Biochemist: The target is flagellar assembly factor FliW from Austwickia chelonae: MTATAERTSATVHMPAGMVGFPESTEFSLVEIESGVYEMLSSQDDELGFVVITPEPYFPDYDPIIDKATAERLEITDPSDAVVLLVVNIGSEEEAPVANLLAPIIVNKATHTATQVVLGDQEWPLRATIPLG

The starting binder is a nanobody, numbered sequentially along its chain: QVQLVQSGGGLVQAGGSLRLSCAASVRISSLLNIGWYRQAPGKQRELVADIFILGGTNYADSGKGRFTISRDNAKNTVYLQMNRLKPEDTAVYYCHARRVPGGRGDAWGQGTQVTVSS

Co-folded model of the target and the binder:
Amino acid sequence: MTATAERTSATVHMPAGMVGFPESTEFSLVEIESGVYEMLSSQDDELGFVVITPEPYFPDYDPIIDKATAERLEITDPSDAVVLLVVNIGSEEEAPVANLLAPIIVNKATHTATQVVLGDQEWPLRATIPLG
Amino acid sequence: QVQLVQSGGGLVQAGGSLRLSCAASVRISSLLNIGWYRQAPGKQRELVADIFILGGTNYADSGKGRFTISRDNAKNTVYLQMNRLKPEDTAVYYCHARRVPGGRGDAWGQGTQVTVSS
Repeated sequence: MTATAERTSATVHMPAGMVGFPESTEFSLVEIESGVYEMLSSQDDELGFVVITPEPYFPDYDPIIDKATAERLEITDPSDAVVLLVVNIGSEEEAPVANLLAPIIVNKATHTATQVVLGDQEWPLRATIPLG
Repeated sequence: QVQLVQSGGGLVQAGGSLRLSCAASVRISSLLNIGWYRQAPGKQRELVADIFILGGTNYADSGKGRFTISRDNAKNTVYLQMNRLKPEDTAVYYCHARRVPGGRGDAWGQGTQVTVSS
């Protein structure tokens, strides 16, 4: 078995899980291309997500994170955080879309994260991803 | 269930070129990644190149600068253009696609022989 390149992985701890999957609290995050990651449950080998950083695709994305969430994640400065967006790969007949309504907010230092539903904001649940 | 149908391949002199094609049964823009592996006799199957769902490409060192992967979404087809072929490029080439993260059930094409004579 020959691996031509070692993929870097990081552990992400999500104490509240993902929306719809509250018991899946431990993930590995593996970059597959610049700013695109597989987020794989270490507790359920059938559960995984594709996530992206928003900046290359949605430069105007500016989610407002409430104080309670920032306090739970121990985030005091925006530079302490990374935003990840879940990509829905779609069916055989649909192009992939990004969920801007429910971003994952990650504390860069602790690797603790939560998925936040931004119900009071008007970000789309199914945003077309611009492909250059 | 993703089905992959390969075409291209064959015998070519060293220094020559070949273009491999792989047609998918689903929209290739919705696959997590699609690309090419190869396996020479007695060797492990190795990545050659792939293209990811959002368009990023990855190339193994052995073909970098000589091979180009591309896709044509209208034809649901991915291509591997192989230039300046060398005898060590001789192998069976397999199209490979993944549809879901972490999942099992990768799709593989049937394989096509590429033989590069000196």

Where does it sit?

Structural biologist: On strands and loops that mix hydrophobic and acidic residues. CDR1 meets target Ile32, Glu38 and Glu93. CDR2 covers target Ile32, Glu33 and a hydrophobic patch including Val36, Ile89 and Pro96, while CDR3 forms salt bridges to target Glu38 and Asp45. Every structure and effect on binding here is computed, not measured.

Biochemist: Which way does Phe52→Pro, in the nanobody's CDR2, shift affinity?

Structural biologist: Downward, by prediction. Phe52 rests against target Ile32 and Glu33, and the proline design cannot be placed reliably. Proline's rigid backbone may distort the loop.

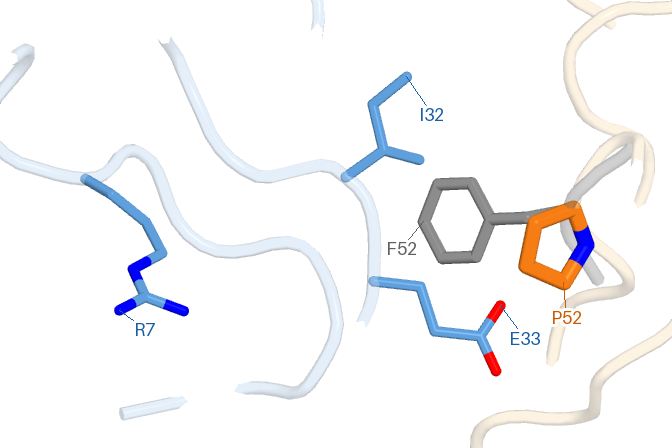
Phe52→Pro near target Ile32 and Glu33, with the old side chain gray, the new one orange and target residues blue. Dashes in these pictures mark polar contacts in a single prediction; the description keeps to bonds found in a majority of the models.

Biochemist: Does Phe52→Lys with Leu54→Tyr, both in CDR2, give a stronger or weaker binder?

Structural biologist: A much weaker one is predicted, with no dependable pose. Leu54 nestles among target Val36, Tyr57, Ile129 and Leu131. Tyrosine may be too bulky there, though the lysine could also be responsible.

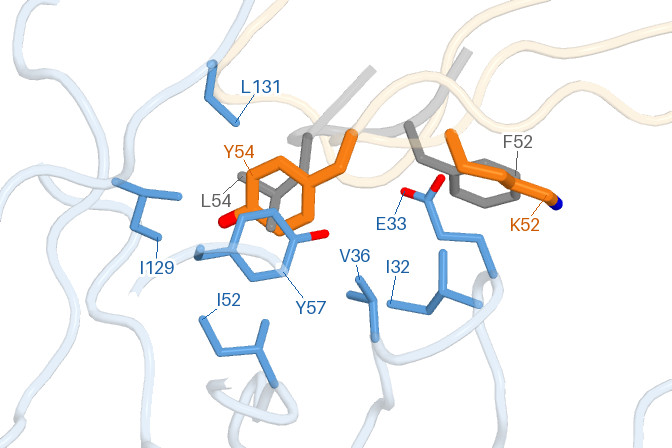
Phe52→Lys and Leu54→Tyr with target Ile32, Glu33, Val36 and Tyr57.

Biochemist: Is Val26→Asn in CDR1 with Arg98→His in CDR3 harmful?

Structural biologist: Yes, likely very harmful, and the pose becomes uncertain. Val26 has no stable contact, while Arg98 pairs with target Glu38. Histidine is shorter and mostly uncharged, but that need not be the cause.

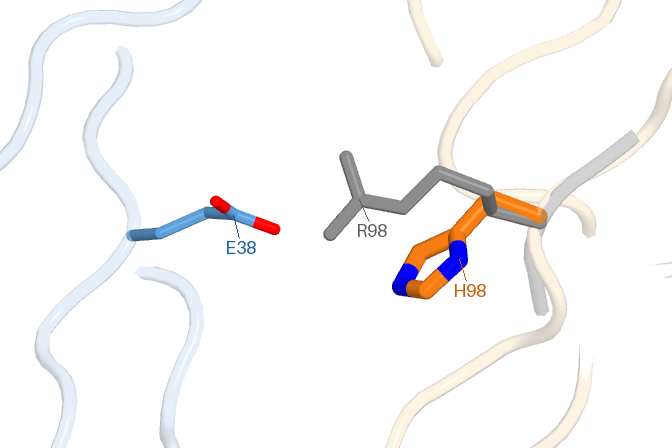
Arg98→His near target Glu38, with the variant laid onto the earlier design's pose.

Biochemist: Where does affinity go with Gly56→Lys in CDR2 and Gly102→His in CDR3?

Structural biologist: It likely drops, and no placement is convincing. Gly56 hydrogen-bonds through its backbone to target Glu33, and Gly102 grazes target Glu38 and Leu40. Either loop may need glycine's compactness or flexibility.

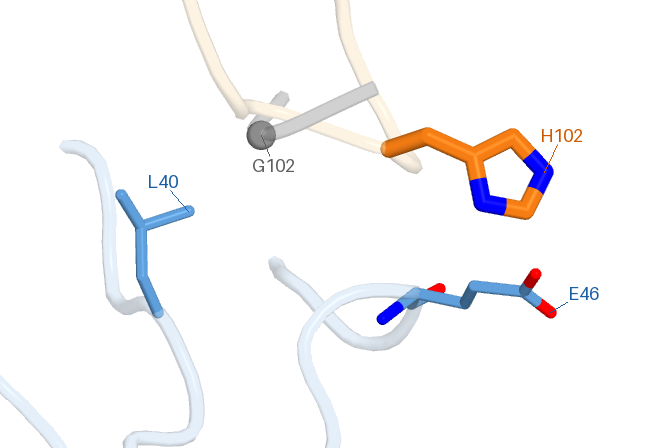
Gly102→His near target Leu40 and Glu46.

Biochemist: Stronger or weaker with Leu32→Tyr in CDR1 and Gly102→Lys?

Structural biologist: Far weaker in the model, which settles on no pose. Leu32 lies against target Ile32 and Glu38, and Gly102 also borders that glutamate, so either larger side chain could crowd the area.

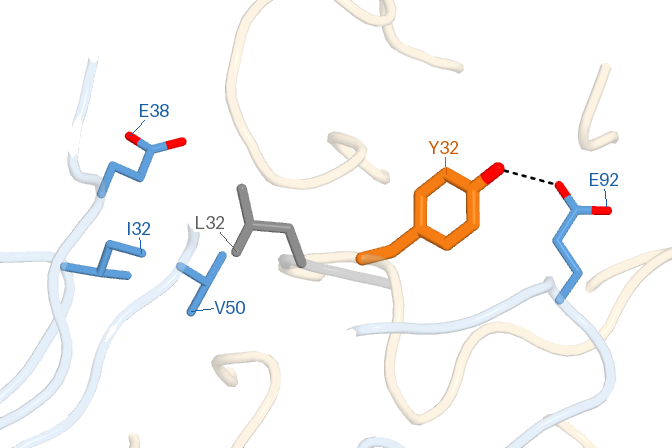
Leu32→Tyr among target Ile32, Glu38 and Val50.

Biochemist: Does binding suffer from Ser29→Ile in CDR1 and Gly55→Val in CDR2?

Structural biologist: Yes, it is predicted to, and the placement is unreliable. Ser29 only skims target Pro96, and Gly55 target Glu33. Such light contacts explain little, though branched side chains may strain these loops.

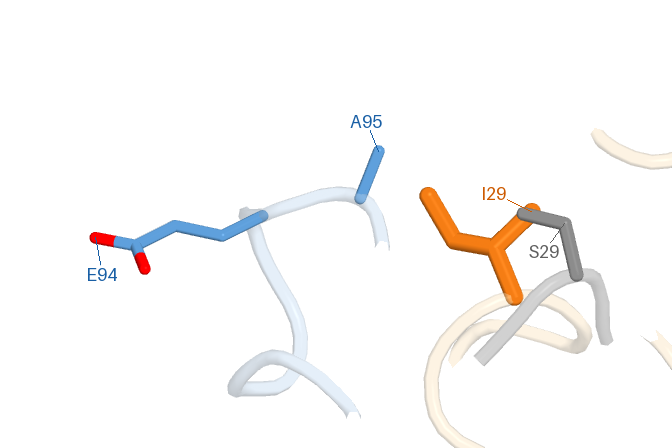
Ser29→Ile near target Glu94 and Ala95.

Biochemist: Which direction for Asp50→Glu in CDR2 with Val100→Tyr in CDR3?

Structural biologist: Upward; affinity likely rises, and this becomes the baseline. Neither original residue has a steady contact, nor does Tyr100, but the longer Glu50 just reaches target Arg7. Charge attraction may help, although so faint a contact cannot settle which change matters.

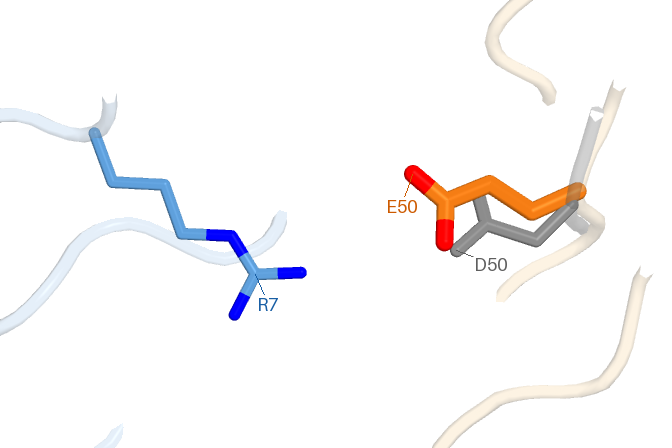
Asp50→Glu beside target Arg7.

Biochemist: Is Arg27→Tyr in CDR1 with Gly56→Asn stronger or weaker than that baseline?

Structural biologist: Predicted to be much weaker. Arg27 hydrogen-bonds to the backbone of target Glu92, whereas tyrosine merely leans on Glu92 and Glu93. Asn56 still hydrogen-bonds to target Glu33, but the binder's Leu32 loses target Glu38. Removing a positive charge beside an acidic loop plausibly contributes.

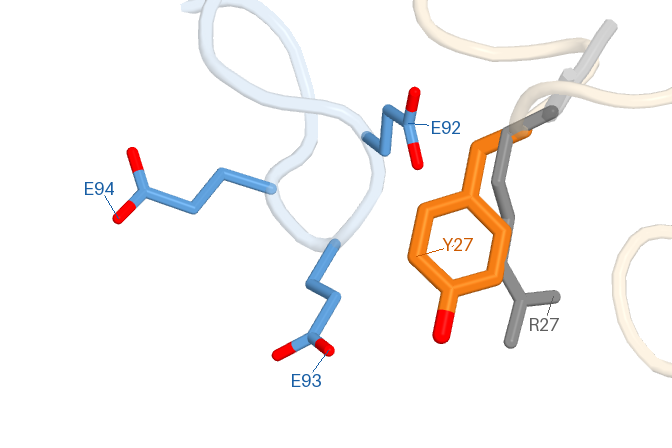
Arg27→Tyr beside target Glu92, Glu93 and Glu94.

Biochemist: Would Asn33→Phe in CDR1 with Leu54→Ile hurt?

Structural biologist: Yes, it likely does. The pose shifts, with Phe33 reaching target Ile32, where asparagine has no steady partner, and Leu32 gaining target Val50. Ile54 keeps target Val36, Tyr57 and Leu131 but loses Pro96 and Ile129, so leucine's shape may fit better.

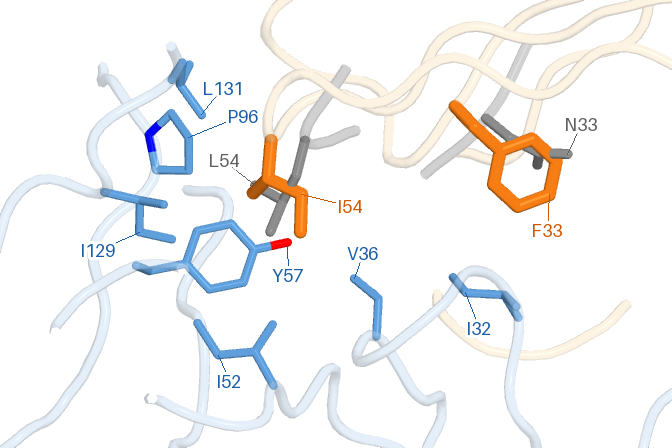
Asn33→Phe and Leu54→Ile with target Ile32, Val36, Tyr57 and Ile129.

Biochemist: How does affinity move with Ile53→Asp and Leu54→Ile, neighbours in CDR2?

Structural biologist: Sharply downward, by prediction, without a trustworthy pose. Ile53 sits on target Ile89 and Pro96, where burying a carboxylate should be costly. The isoleucine at 54 may add to the loss.

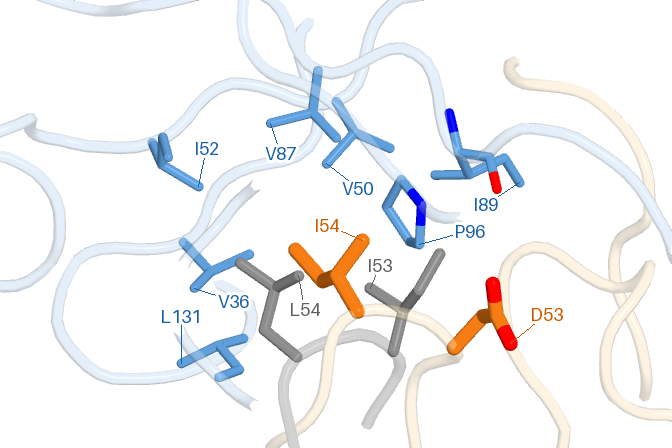
Ile53→Asp and Leu54→Ile with target Val36, Ile89, Pro96 and Leu131.

Biochemist: Do Glu50→Gln and Gly102→Val make a stronger or weaker binder?

Structural biologist: A far weaker one is expected. Neutral Gln50 loses target Arg7, and Val102 trades glycine's backbone hydrogen bond to target Glu38 for contact with Leu40 and Gly48. The pose shifts: Tyr100 gains target Val50, Val87 and Ile89, but Ile53 leaves target Pro96, and Pro101 leaves target Gly48 and Phe49. The gains apparently do not compensate.

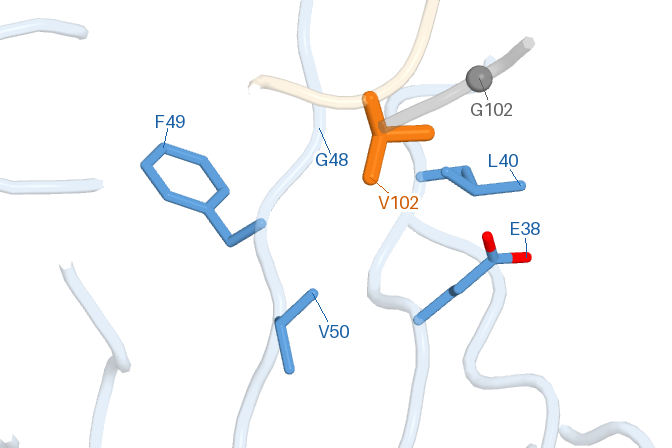
Gly102→Val near target Glu38, Leu40 and Gly48, with the old binder laid onto the new pose.

Biochemist: Is Asn33→Leu with Ile53→Phe harmful?

Structural biologist: No, likely beneficial, and both carry forward into the baseline. Phe53 keeps target Ile89 and Pro96 and adds Val50 and Val87, while Leu33 only brushes target Arg7. As the pose shifts, Leu32 gains target Val50 and Ile89, and Glu50 forms a salt bridge with target Arg7. Fuller hydrophobic coverage is a plausible reason, though neither change is tested alone.

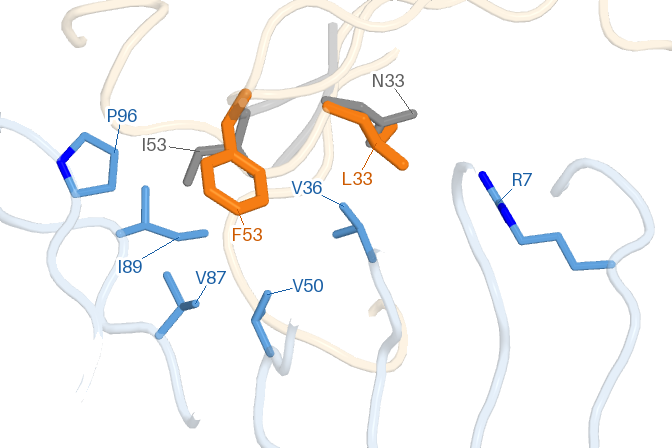
Asn33→Leu and Ile53→Phe with target Arg7, Val50, Val87, Ile89 and Pro96.

Biochemist: Which way for Leu32→Ile with Pro101→Arg in CDR3?

Structural biologist: Steeply down in the prediction, with the placement in doubt. Leu32 contacts target Ile32, Glu38, Val50 and Ile89, and Pro101 lies along target Glu38, Gly48 and Phe49. Different branching or a long, flexible cation could spoil these close fits.

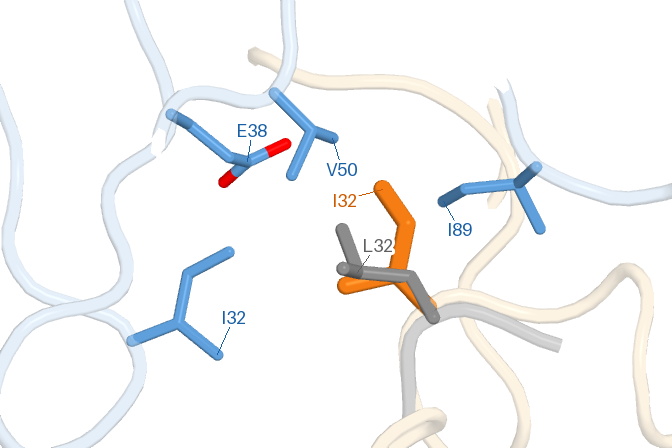
Leu32→Ile among target Ile32, Glu38, Val50 and Ile89.

Biochemist: Is Arg99→Asp, in CDR3, stronger or weaker?

Structural biologist: Predicted weaker. Neither residue holds a steady contact, so contacts don't explain it. The reversed charge may be unwelcome near this acidic surface.

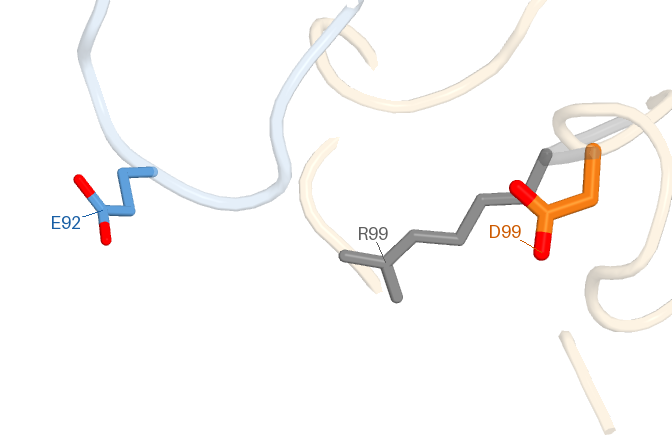
Arg99→Asp with target Glu92.

Biochemist: Does Arg98→Val harm binding?

Structural biologist: No, it is likely neutral, and the baseline keeps arginine. Valine gives up the salt bridge to target Glu38, while Leu32 loses target Ile32 and Val50, and Phe52 loses target Glu33. But a positive charge close to target Arg7 also goes, and that relief may offset the losses.

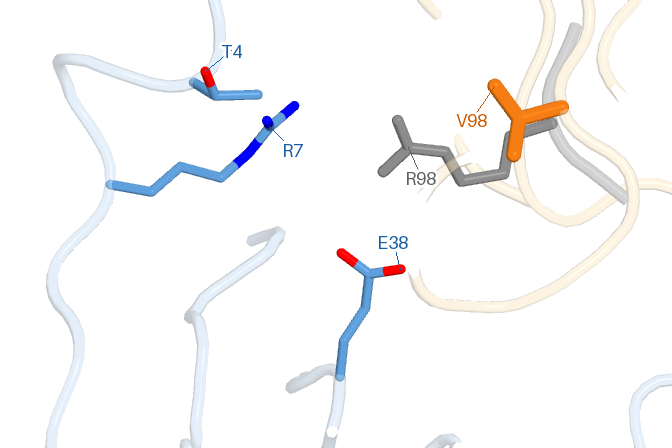
Arg98→Val near target Thr4, Arg7 and Glu38.

Biochemist: Which way does Phe52→Asn move affinity?

Structural biologist: Strongly upward, by prediction, giving a new baseline. Asparagine keeps the contact with target Ile32 and hydrogen-bonds to Glu33, which phenylalanine only rests against. An amide probably suits that carboxylate better than a ring does. Elsewhere, Arg27 gains a salt bridge to target Glu93 and Leu54 regains target Val36, while Pro101 loses target Glu38.

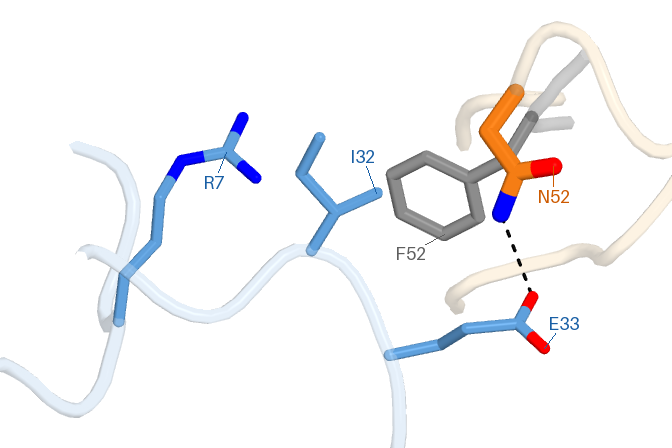
Phe52→Asn near target Arg7, Ile32 and Glu33.

Biochemist: Which design is best overall?

Structural biologist: That one, carrying Asn33→Leu, Asp50→Glu, Phe52→Asn, Ile53→Phe and Val100→Tyr: QVQLVQSGGGLVQAGGSLRLSCAASVRISSLLLIGWYRQAPGKQRELVAEINFLGGTNYADSGKGRFTISRDNAKNTVYLQMNRLKPEDTAVYYCHARRYPGGRGDAWGQGTQVTVSS

It is predicted to bind far better than the start, with a confidently modelled interface. Its framework residues Tyr37, Arg45, Leu47 and Trp108 also hold the target's N-terminus, including backbone hydrogen bonds to target Thr4.

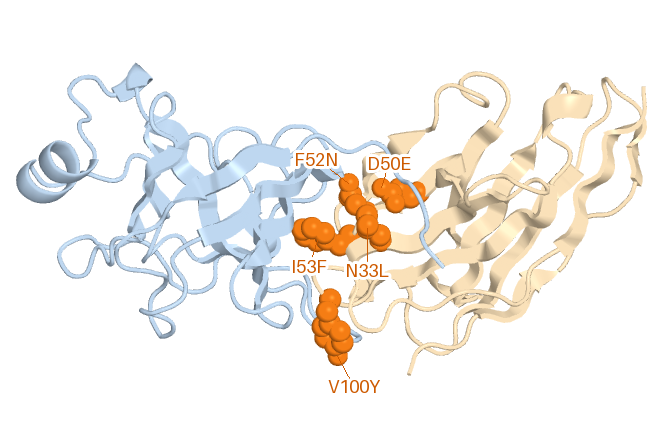
The final complex, with the target pale blue, the binder pale orange and side chains that differ from the start as orange spheres.

Biochemist: So what does this target want from a binder?

Structural biologist: The predictions favor a hydrophobic centre with polar partners around it. On the binder, Leu32 and aromatic Phe53 cover target Val50 and Ile89, Leu54 fits among target Val36, Tyr57, Ile129 and Leu131, and Pro101 lies against target Gly48 and Phe49. Around them, they favor a small hydrogen-bonding side chain at 52 for target Glu33, the clearest single gain, along with glutamate at 50 for target Arg7 and arginine at 27 for target Glu93. Arg98's salt bridge appears dispensable.

They disfavor proline at 52 and aspartate at 99. On the less certain evidence of paired changes, they also argue against a charge at 53, replacing Leu32, Leu54 or Pro101, and adding side chains at glycines 55, 56 and 102.